# Fitting a Nanobody to Glutaredoxin 1: A Worked Example

The target was glutaredoxin 1 from Pseudomonadota, possibly one domain of a longer protein: MITVYTKDFCPFCVQAKKQLDTMGFEYKEINIEADAKTRNWLIEQGHRTMPQIYHNGKLLVEGGAQGLAKLTEDEIRTLTGEFDFDISMKL
The binder was a nanobody of 115 residues, numbered sequentially along the chain: QVQLVESGGGLVQAGGSLRLSCAASGFTSDHFIAAWYRQAPGKEREWVAAILWRIGYTKYADSVKGRFTISRDNAKNTVYLQMNSLKPEDTAVYYCYVRSSNNYWGQGTQVTVSA

Glutaredoxins are small enzymes that use glutathione to reduce disulfide bonds. The structures here were computed, and every statement about binding is a prediction drawn from a modelled interface, not a measurement.

The site on the target combined greasy and charged surface. Its helices supplied Lys70, Asp74, Glu75, Thr78, Leu79, Ile87 and Lys90; its loops added Leu71, Thr72, Gly81, Phe83 and Phe85.

In the starting model, three stretches of the nanobody shared this surface. From CDR1, His31 met Thr72 and hydrogen-bonded to Glu75, while Ile33 lay against Asp74, Phe83 and Phe85. From CDR2, Leu52, Ile55 and Tyr57 covered Leu79, and Arg54 reached Lys70. From CDR3, Arg99 formed a salt bridge with Asp74 and touched Phe83. Framework residues Tyr37 and Trp47 packed against Phe85.

Each variant below was built on the working design, meaning the best-ranked design so far.

## p.Leu52Tyr + p.Tyr57Glu

Both mutations fell in CDR2, and together they were predicted to be damaging. Leu52 had packed on the target's Glu75, Thr78 and Leu79, and Tyr57 on Thr78 and Leu79. Neither replacement could be placed reliably. A likely factor is that glutamate put a charge beside greasy Leu79, but the pair was not separated. The working design stayed as it was.

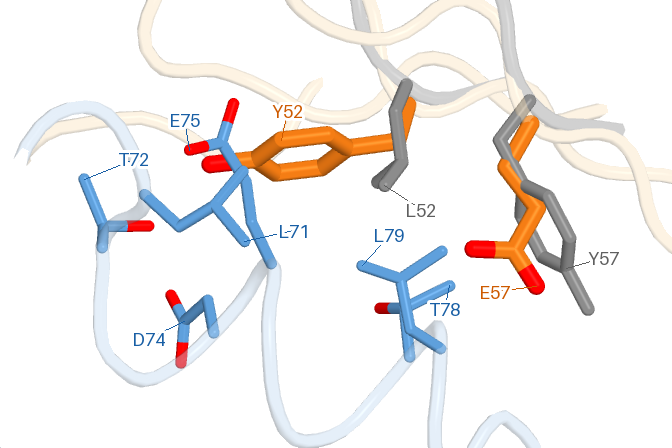
In this close-up of p.Leu52Tyr + p.Tyr57Glu, laid onto the earlier pose, old side chains are gray, new ones orange and target residues, including Glu75, Thr78 and Leu79, blue. Only one of the repeated predictions is pictured each time, with dashes for its possible hydrogen bonds; only those that persist from model to model count as bonds in the text.

## p.Ser100Arg

This CDR3 mutation was predicted to be tolerated, ranking level with the working design, and was not carried forward. Ser100 had only grazed the target's Asp74, and the position of the new arginine was uncertain. With so little contact to begin with, the side chain here probably mattered little.

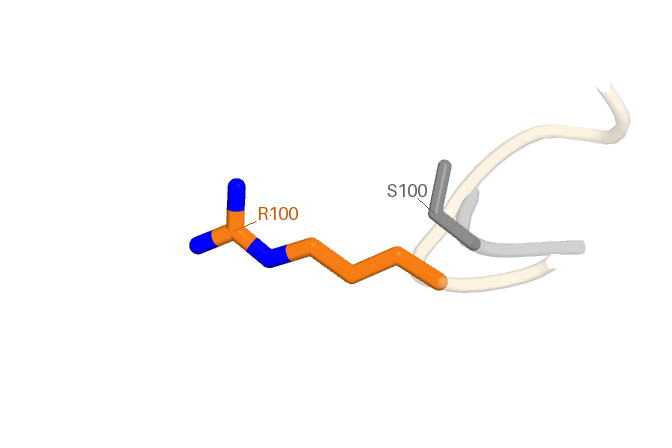
Close-up of p.Ser100Arg, with no target residue near enough to be drawn.

## p.Ile33His

Placed in the middle of CDR1, this mutation was predicted to diminish binding. Ile33 had rested against the target's Asp74, Phe83 and Phe85; the model could not settle where histidine would go. Histidine is more polar than isoleucine, which probably suits the two phenylalanines less well. Ile33 was retained.

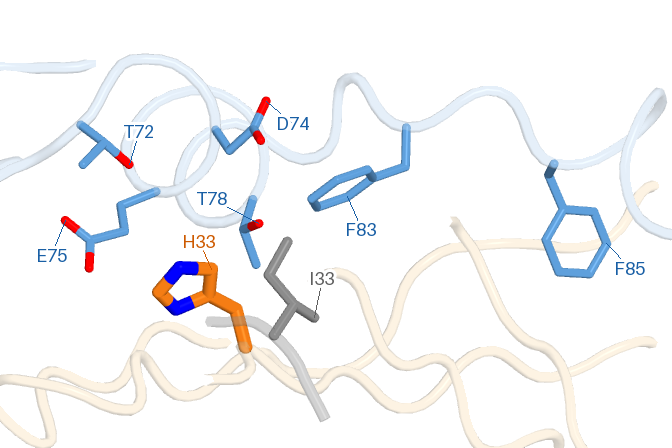
Close-up of p.Ile33His, with target residues Asp74, Phe83 and Phe85 among those drawn.

## p.Ser100Thr

A second mutation at CDR3 position 100 also ranked about level with the working design, which was kept. Threonine touched the target's Asp74 as lightly as serine had. Elsewhere, the binder's His31 lost its hydrogen bond to Glu75, yet the predicted ranking hardly moved; the contacts do not explain why that loss cost so little.

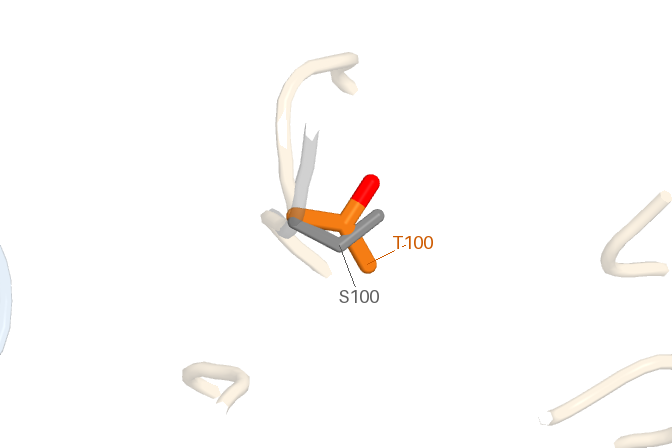
Close-up of p.Ser100Thr, with no target residue near enough to be drawn.

## p.Leu52Asn + p.Ser100Gly

One mutation in CDR2 and one in CDR3 gave a variant that ranked lower. Leu52 had covered the target's Glu75, Thr78 and Leu79, whereas Ser100 had barely met Asp74. Neither new residue had a dependable position. Swapping a greasy side chain for a polar one beside Leu79 is the likelier cause, though the variant did not isolate it. Neither mutation was kept.

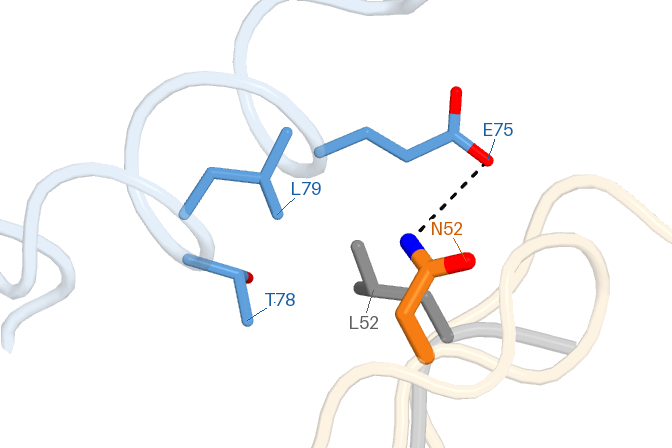
Close-up of p.Leu52Asn, with target residues Glu75, Thr78 and Leu79 drawn.

## p.Tyr57Phe + p.Arg99Asn

This pair, in CDR2 and CDR3, was predicted to be damaging. Tyr57 had packed on the target's Thr78 and Leu79; Arg99 had paired with Asp74 and touched Phe83. The model was unsure of both replacements. Phenylalanine removes only a hydroxyl group, while asparagine removes a positive charge facing an acid, so the second change may have cost more. That remains an inference, and the working design did not change.

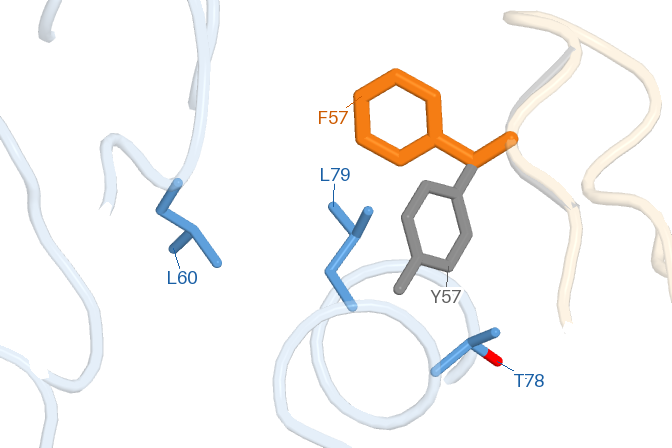
Close-up of p.Tyr57Phe, laid onto the earlier pose, with target residues Leu60, Thr78 and Leu79 drawn.

## p.Tyr97Pro

At the start of CDR3, this mutation was expected to weaken binding. Tyr97 had made only slight contact with the target's Ile87, and proline had no trustworthy placement. Since so little contact was at stake, proline's rigidity may have disturbed the loop itself. Tyr97 remained.

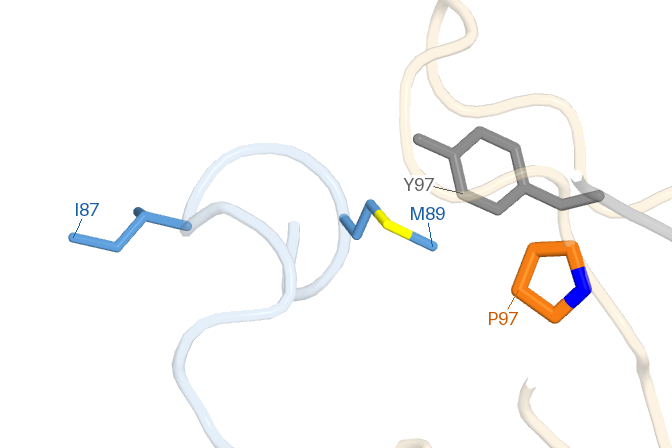
Close-up of p.Tyr97Pro, with target residues Ile87 and Met89 drawn.

## p.Arg99His

For this single CDR3 mutation, predicted affinity was higher, and the variant became the working design. Arg99 had held the target's Asp74 through a salt bridge and packed on Phe83. His99 kept both neighbors, with a hydrogen bond to Asp74. Its ring, both polar and aromatic, plausibly suits an acid beside a phenylalanine. The binder's Arg45 also came to pack on Ile87, and Tyr97 on Lys90.

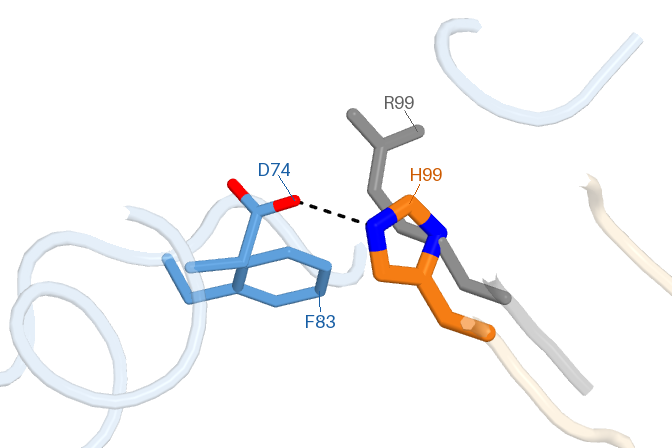
Close-up of p.Arg99His, with target residues Asp74 and Phe83 drawn.

## p.Tyr97Trp + p.His99Asp

These two CDR3 mutations together ranked far lower. In the working design, Tyr97 packed on the target's Lys90, and His99 hydrogen-bonded to Asp74 while touching Phe83. Neither replacement was confidently positioned. Aspartate would set one negative charge against another at Asp74, a probable source of much of the loss, although tryptophan's share is unknown. Both mutations were dropped.

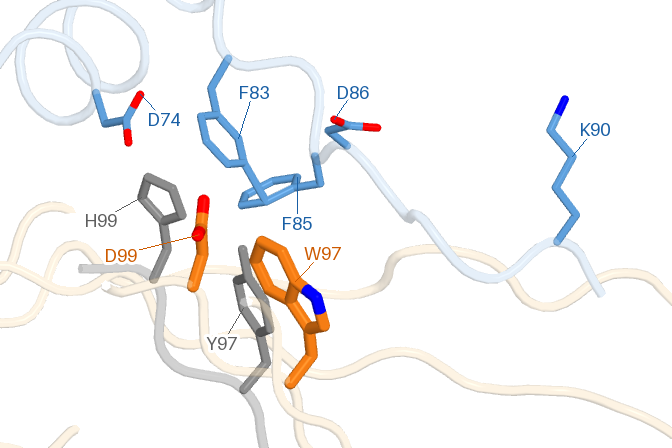
Close-up of p.Tyr97Trp + p.His99Asp, with target residues Asp74, Phe83 and Lys90 among those drawn.

## p.Asp30Leu + p.Tyr97Glu

Combining a CDR1 mutation with one in CDR3 was predicted to be highly damaging. Asp30 had no steady contact with the target, while Tyr97 packed on Lys90. Both new side chains were poorly defined. Glutamate might have been expected to attract Lys90, so charge does not account for the result, and the contacts offer no clear alternative. The working design still carried Asp30 and Tyr97.

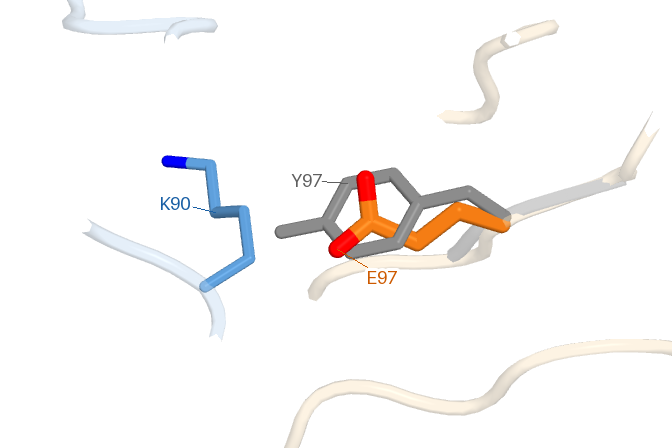
Close-up of p.Tyr97Glu, laid onto the earlier pose, with target residue Lys90 drawn.

## p.Arg54Leu

This CDR2 mutation was predicted to be advantageous and was carried forward. Arg54 by now only brushed the target's Lys70 and Leu71; Leu54 made similarly light contact with Lys70 and Glu75. The gain may come from removing a positive charge that sat close to the positively charged Lys70.

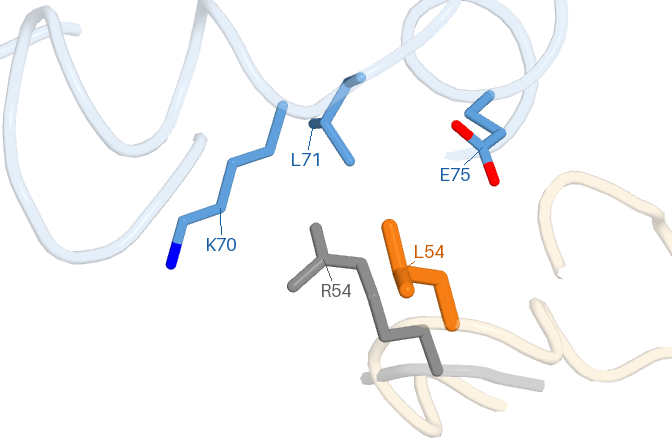
Close-up of p.Arg54Leu, with target residues Lys70, Leu71 and Glu75 drawn.

## p.His31Asn

In CDR1, this mutation was predicted to diminish binding greatly. His31 had packed on the target's Thr72 and Glu75 and hydrogen-bonded to Glu75. Asparagine is also polar, but it is smaller and lacks the ring, so it probably could not fill the same space; its modelled position was unclear. His31 stayed.

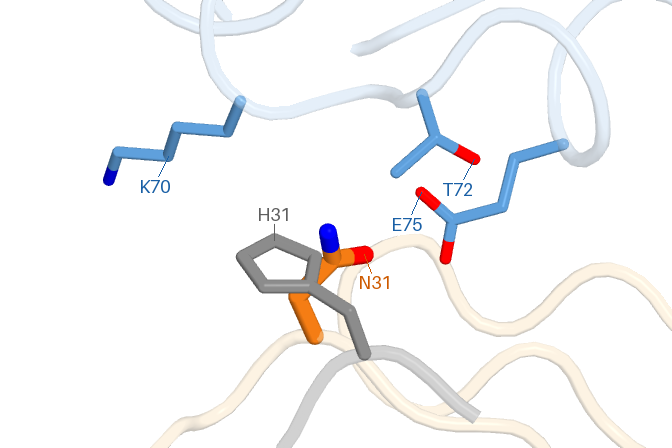
Close-up of p.His31Asn, with target residues Lys70, Thr72 and Glu75 drawn.

## p.Ala34Val

Also in CDR1, this mutation was predicted to be neutral, and the working design was left alone. Neither Ala34 nor Val34 had a steady contact with the target, which fits the lack of change.

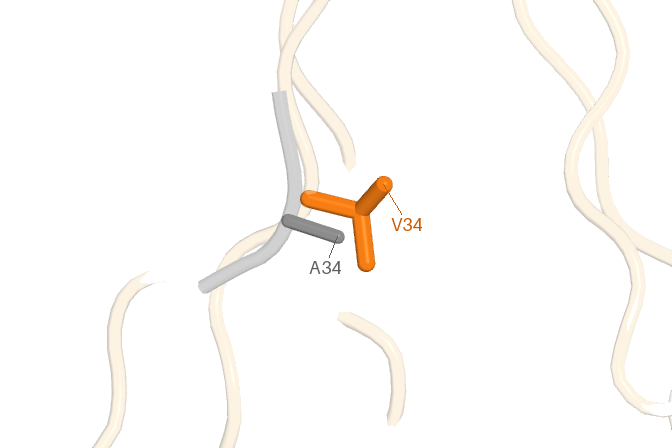
Close-up of p.Ala34Val, with no target residue near enough to be drawn.

## p.Ile33Met

A second mutation at CDR1 position 33 was predicted to be highly damaging. Ile33 still lay against the target's Asp74, Phe83 and Phe85, and the model gave methionine no dependable position there. Methionine is greasy too, so polarity cannot be the reason; its longer, more flexible side chain may simply fit this spot less well. The working design kept Ile33.

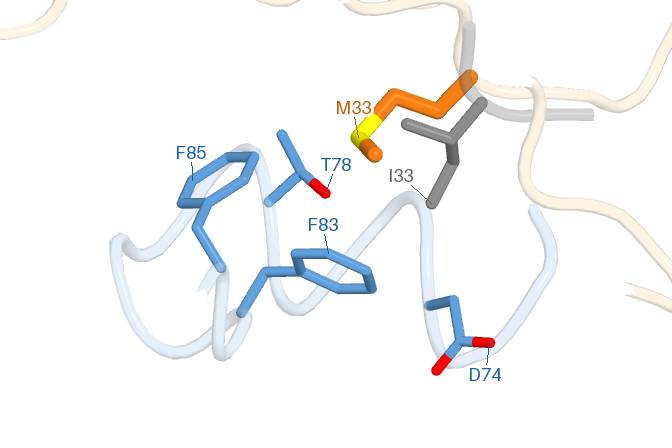
Close-up of p.Ile33Met, with target residues Asp74, Thr78, Phe83 and Phe85 drawn.

## p.Phe32Asn + p.Ala34Val

Here the valine returned alongside a neighboring CDR1 mutation, and the pair was predicted to boost binding. Both mutations entered the working design. Phe32 and Asn32 each only skimmed the target's Glu75, and position 34 again touched nothing steadily, but the binder's Leu54 now packed on Lys70. Because valine alone had made no difference, p.Phe32Asn probably brought the gain, perhaps because a polar side chain sits more comfortably near an acid. A joint effect cannot be excluded.

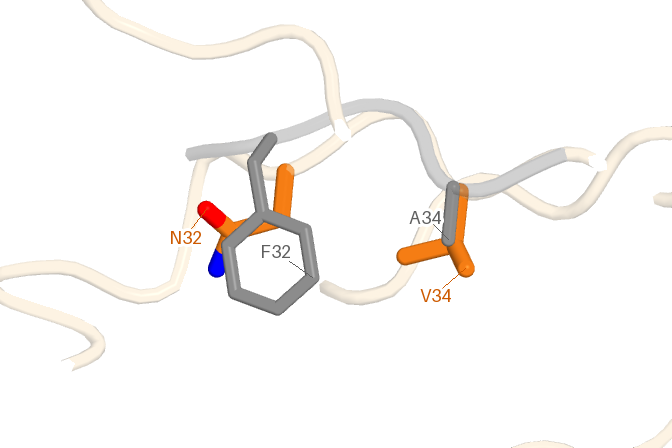
Close-up of p.Phe32Asn + p.Ala34Val, with no target residue near enough to be drawn.

## p.Ile55Met

This CDR2 mutation ranked far lower. Ile55 had packed on the target's Leu71 and Leu79; Met55 met Lys70 and Leu71 instead, and the whole binder shifted. Tyr57 gained contacts with Val61, Leu71 and the backbone of Glu62 but left Thr78, while Leu54 lost Lys70 and Lys59 lost Phe85. Longer, more flexible methionine apparently did not hold the original arrangement. Ile55 was kept.

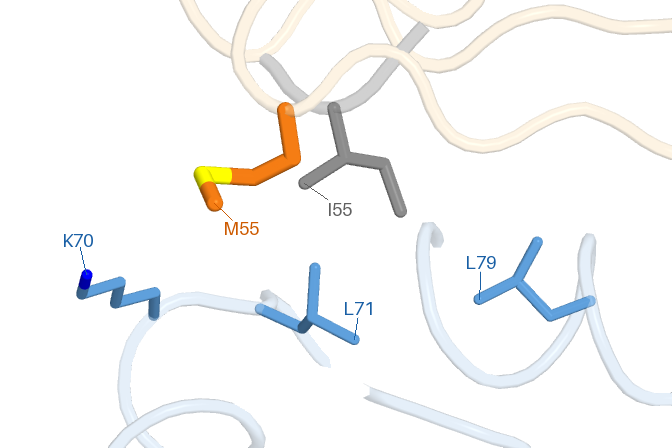
Close-up of p.Ile55Met, with target residues Lys70, Leu71 and Leu79 drawn.

## p.Ala35Leu

At the end of CDR1, this mutation lowered the predicted ranking. Ala35 had lightly touched the target's Phe85, and Leu35 packed on it more fully. In exchange, Ile33 lost Phe85 and Ile55 lost Leu79. The added bulk probably displaced better-fitting neighbors, and the working design retained alanine.

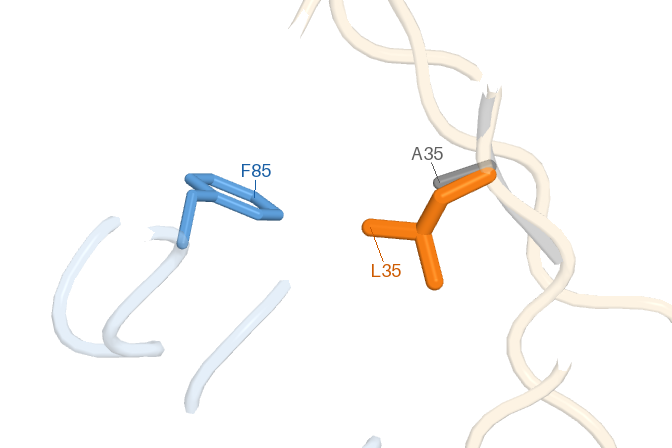
Close-up of p.Ala35Leu, with target residue Phe85 drawn.

## p.Asn103Asp

Late in CDR3, this mutation was predicted to be damaging and was not adopted. Asn103 had grazed the target's Lys90; Asp103 had no steady contact, and Tyr97 also lost its packing on Lys90. Opposite charges should attract, so simple electrostatics does not explain the outcome.

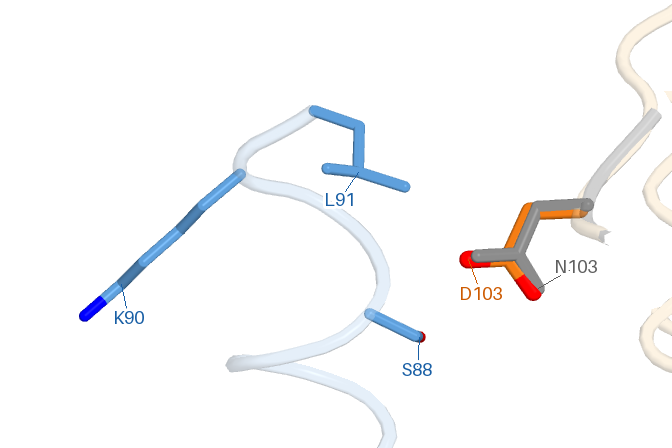
Close-up of p.Asn103Asp, with target residues Ser88, Lys90 and Leu91 drawn.

## The final design

The best-ranked design carried p.Phe32Asn + p.Ala34Val + p.Arg54Leu + p.Arg99His: QVQLVESGGGLVQAGGSLRLSCAASGFTSDHNIVAWYRQAPGKEREWVAAILWLIGYTKYADSVKGRFTISRDNAKNTVYLQMNSLKPEDTAVYYCYVHSSNNYWGQGTQVTVSA

It ranked far higher than the starting nanobody, with moderate confidence in its modelled interface.

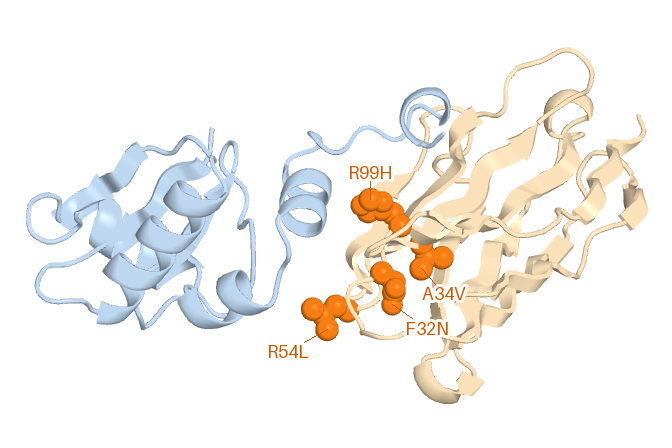
The whole final complex, with the target pale blue, the binder pale orange and the side chains that differ from the start shown as orange spheres.

## What this target wants from a binder

The predictions favor a greasy CDR core. Ile33 beside Phe83 and Phe85, and Ile55 over Leu71 and Leu79, had no successful substitute; even methionine, itself greasy, was strongly disfavored at both. Leu52 and Tyr57 seem to belong to the same core, though their replacements were tried only in pairs. Position 35 favors small alanine over leucine.

Around that core, the predictions favor polar side chains matched to the target's acids: histidine at 31 for Thr72 and Glu75, and histidine at 99 for Asp74 and Phe83. Aspartate at 99 is best avoided, with the caveat that it was tested alongside another change. Near Lys70, leucine at 54 is preferred to arginine. Asparagine at 32 looks helpful, but it was tested only with valine at 34.

Tyr97 is worth keeping near Lys90, as is Asn103; acidic replacements did not help at either position, though the one at 97 came with a second mutation. Position 100 appears permissive, at least for arginine and threonine. Tyr37 and Trp47 also pack on Phe85 in the model, but they were never varied, so their importance remains untested.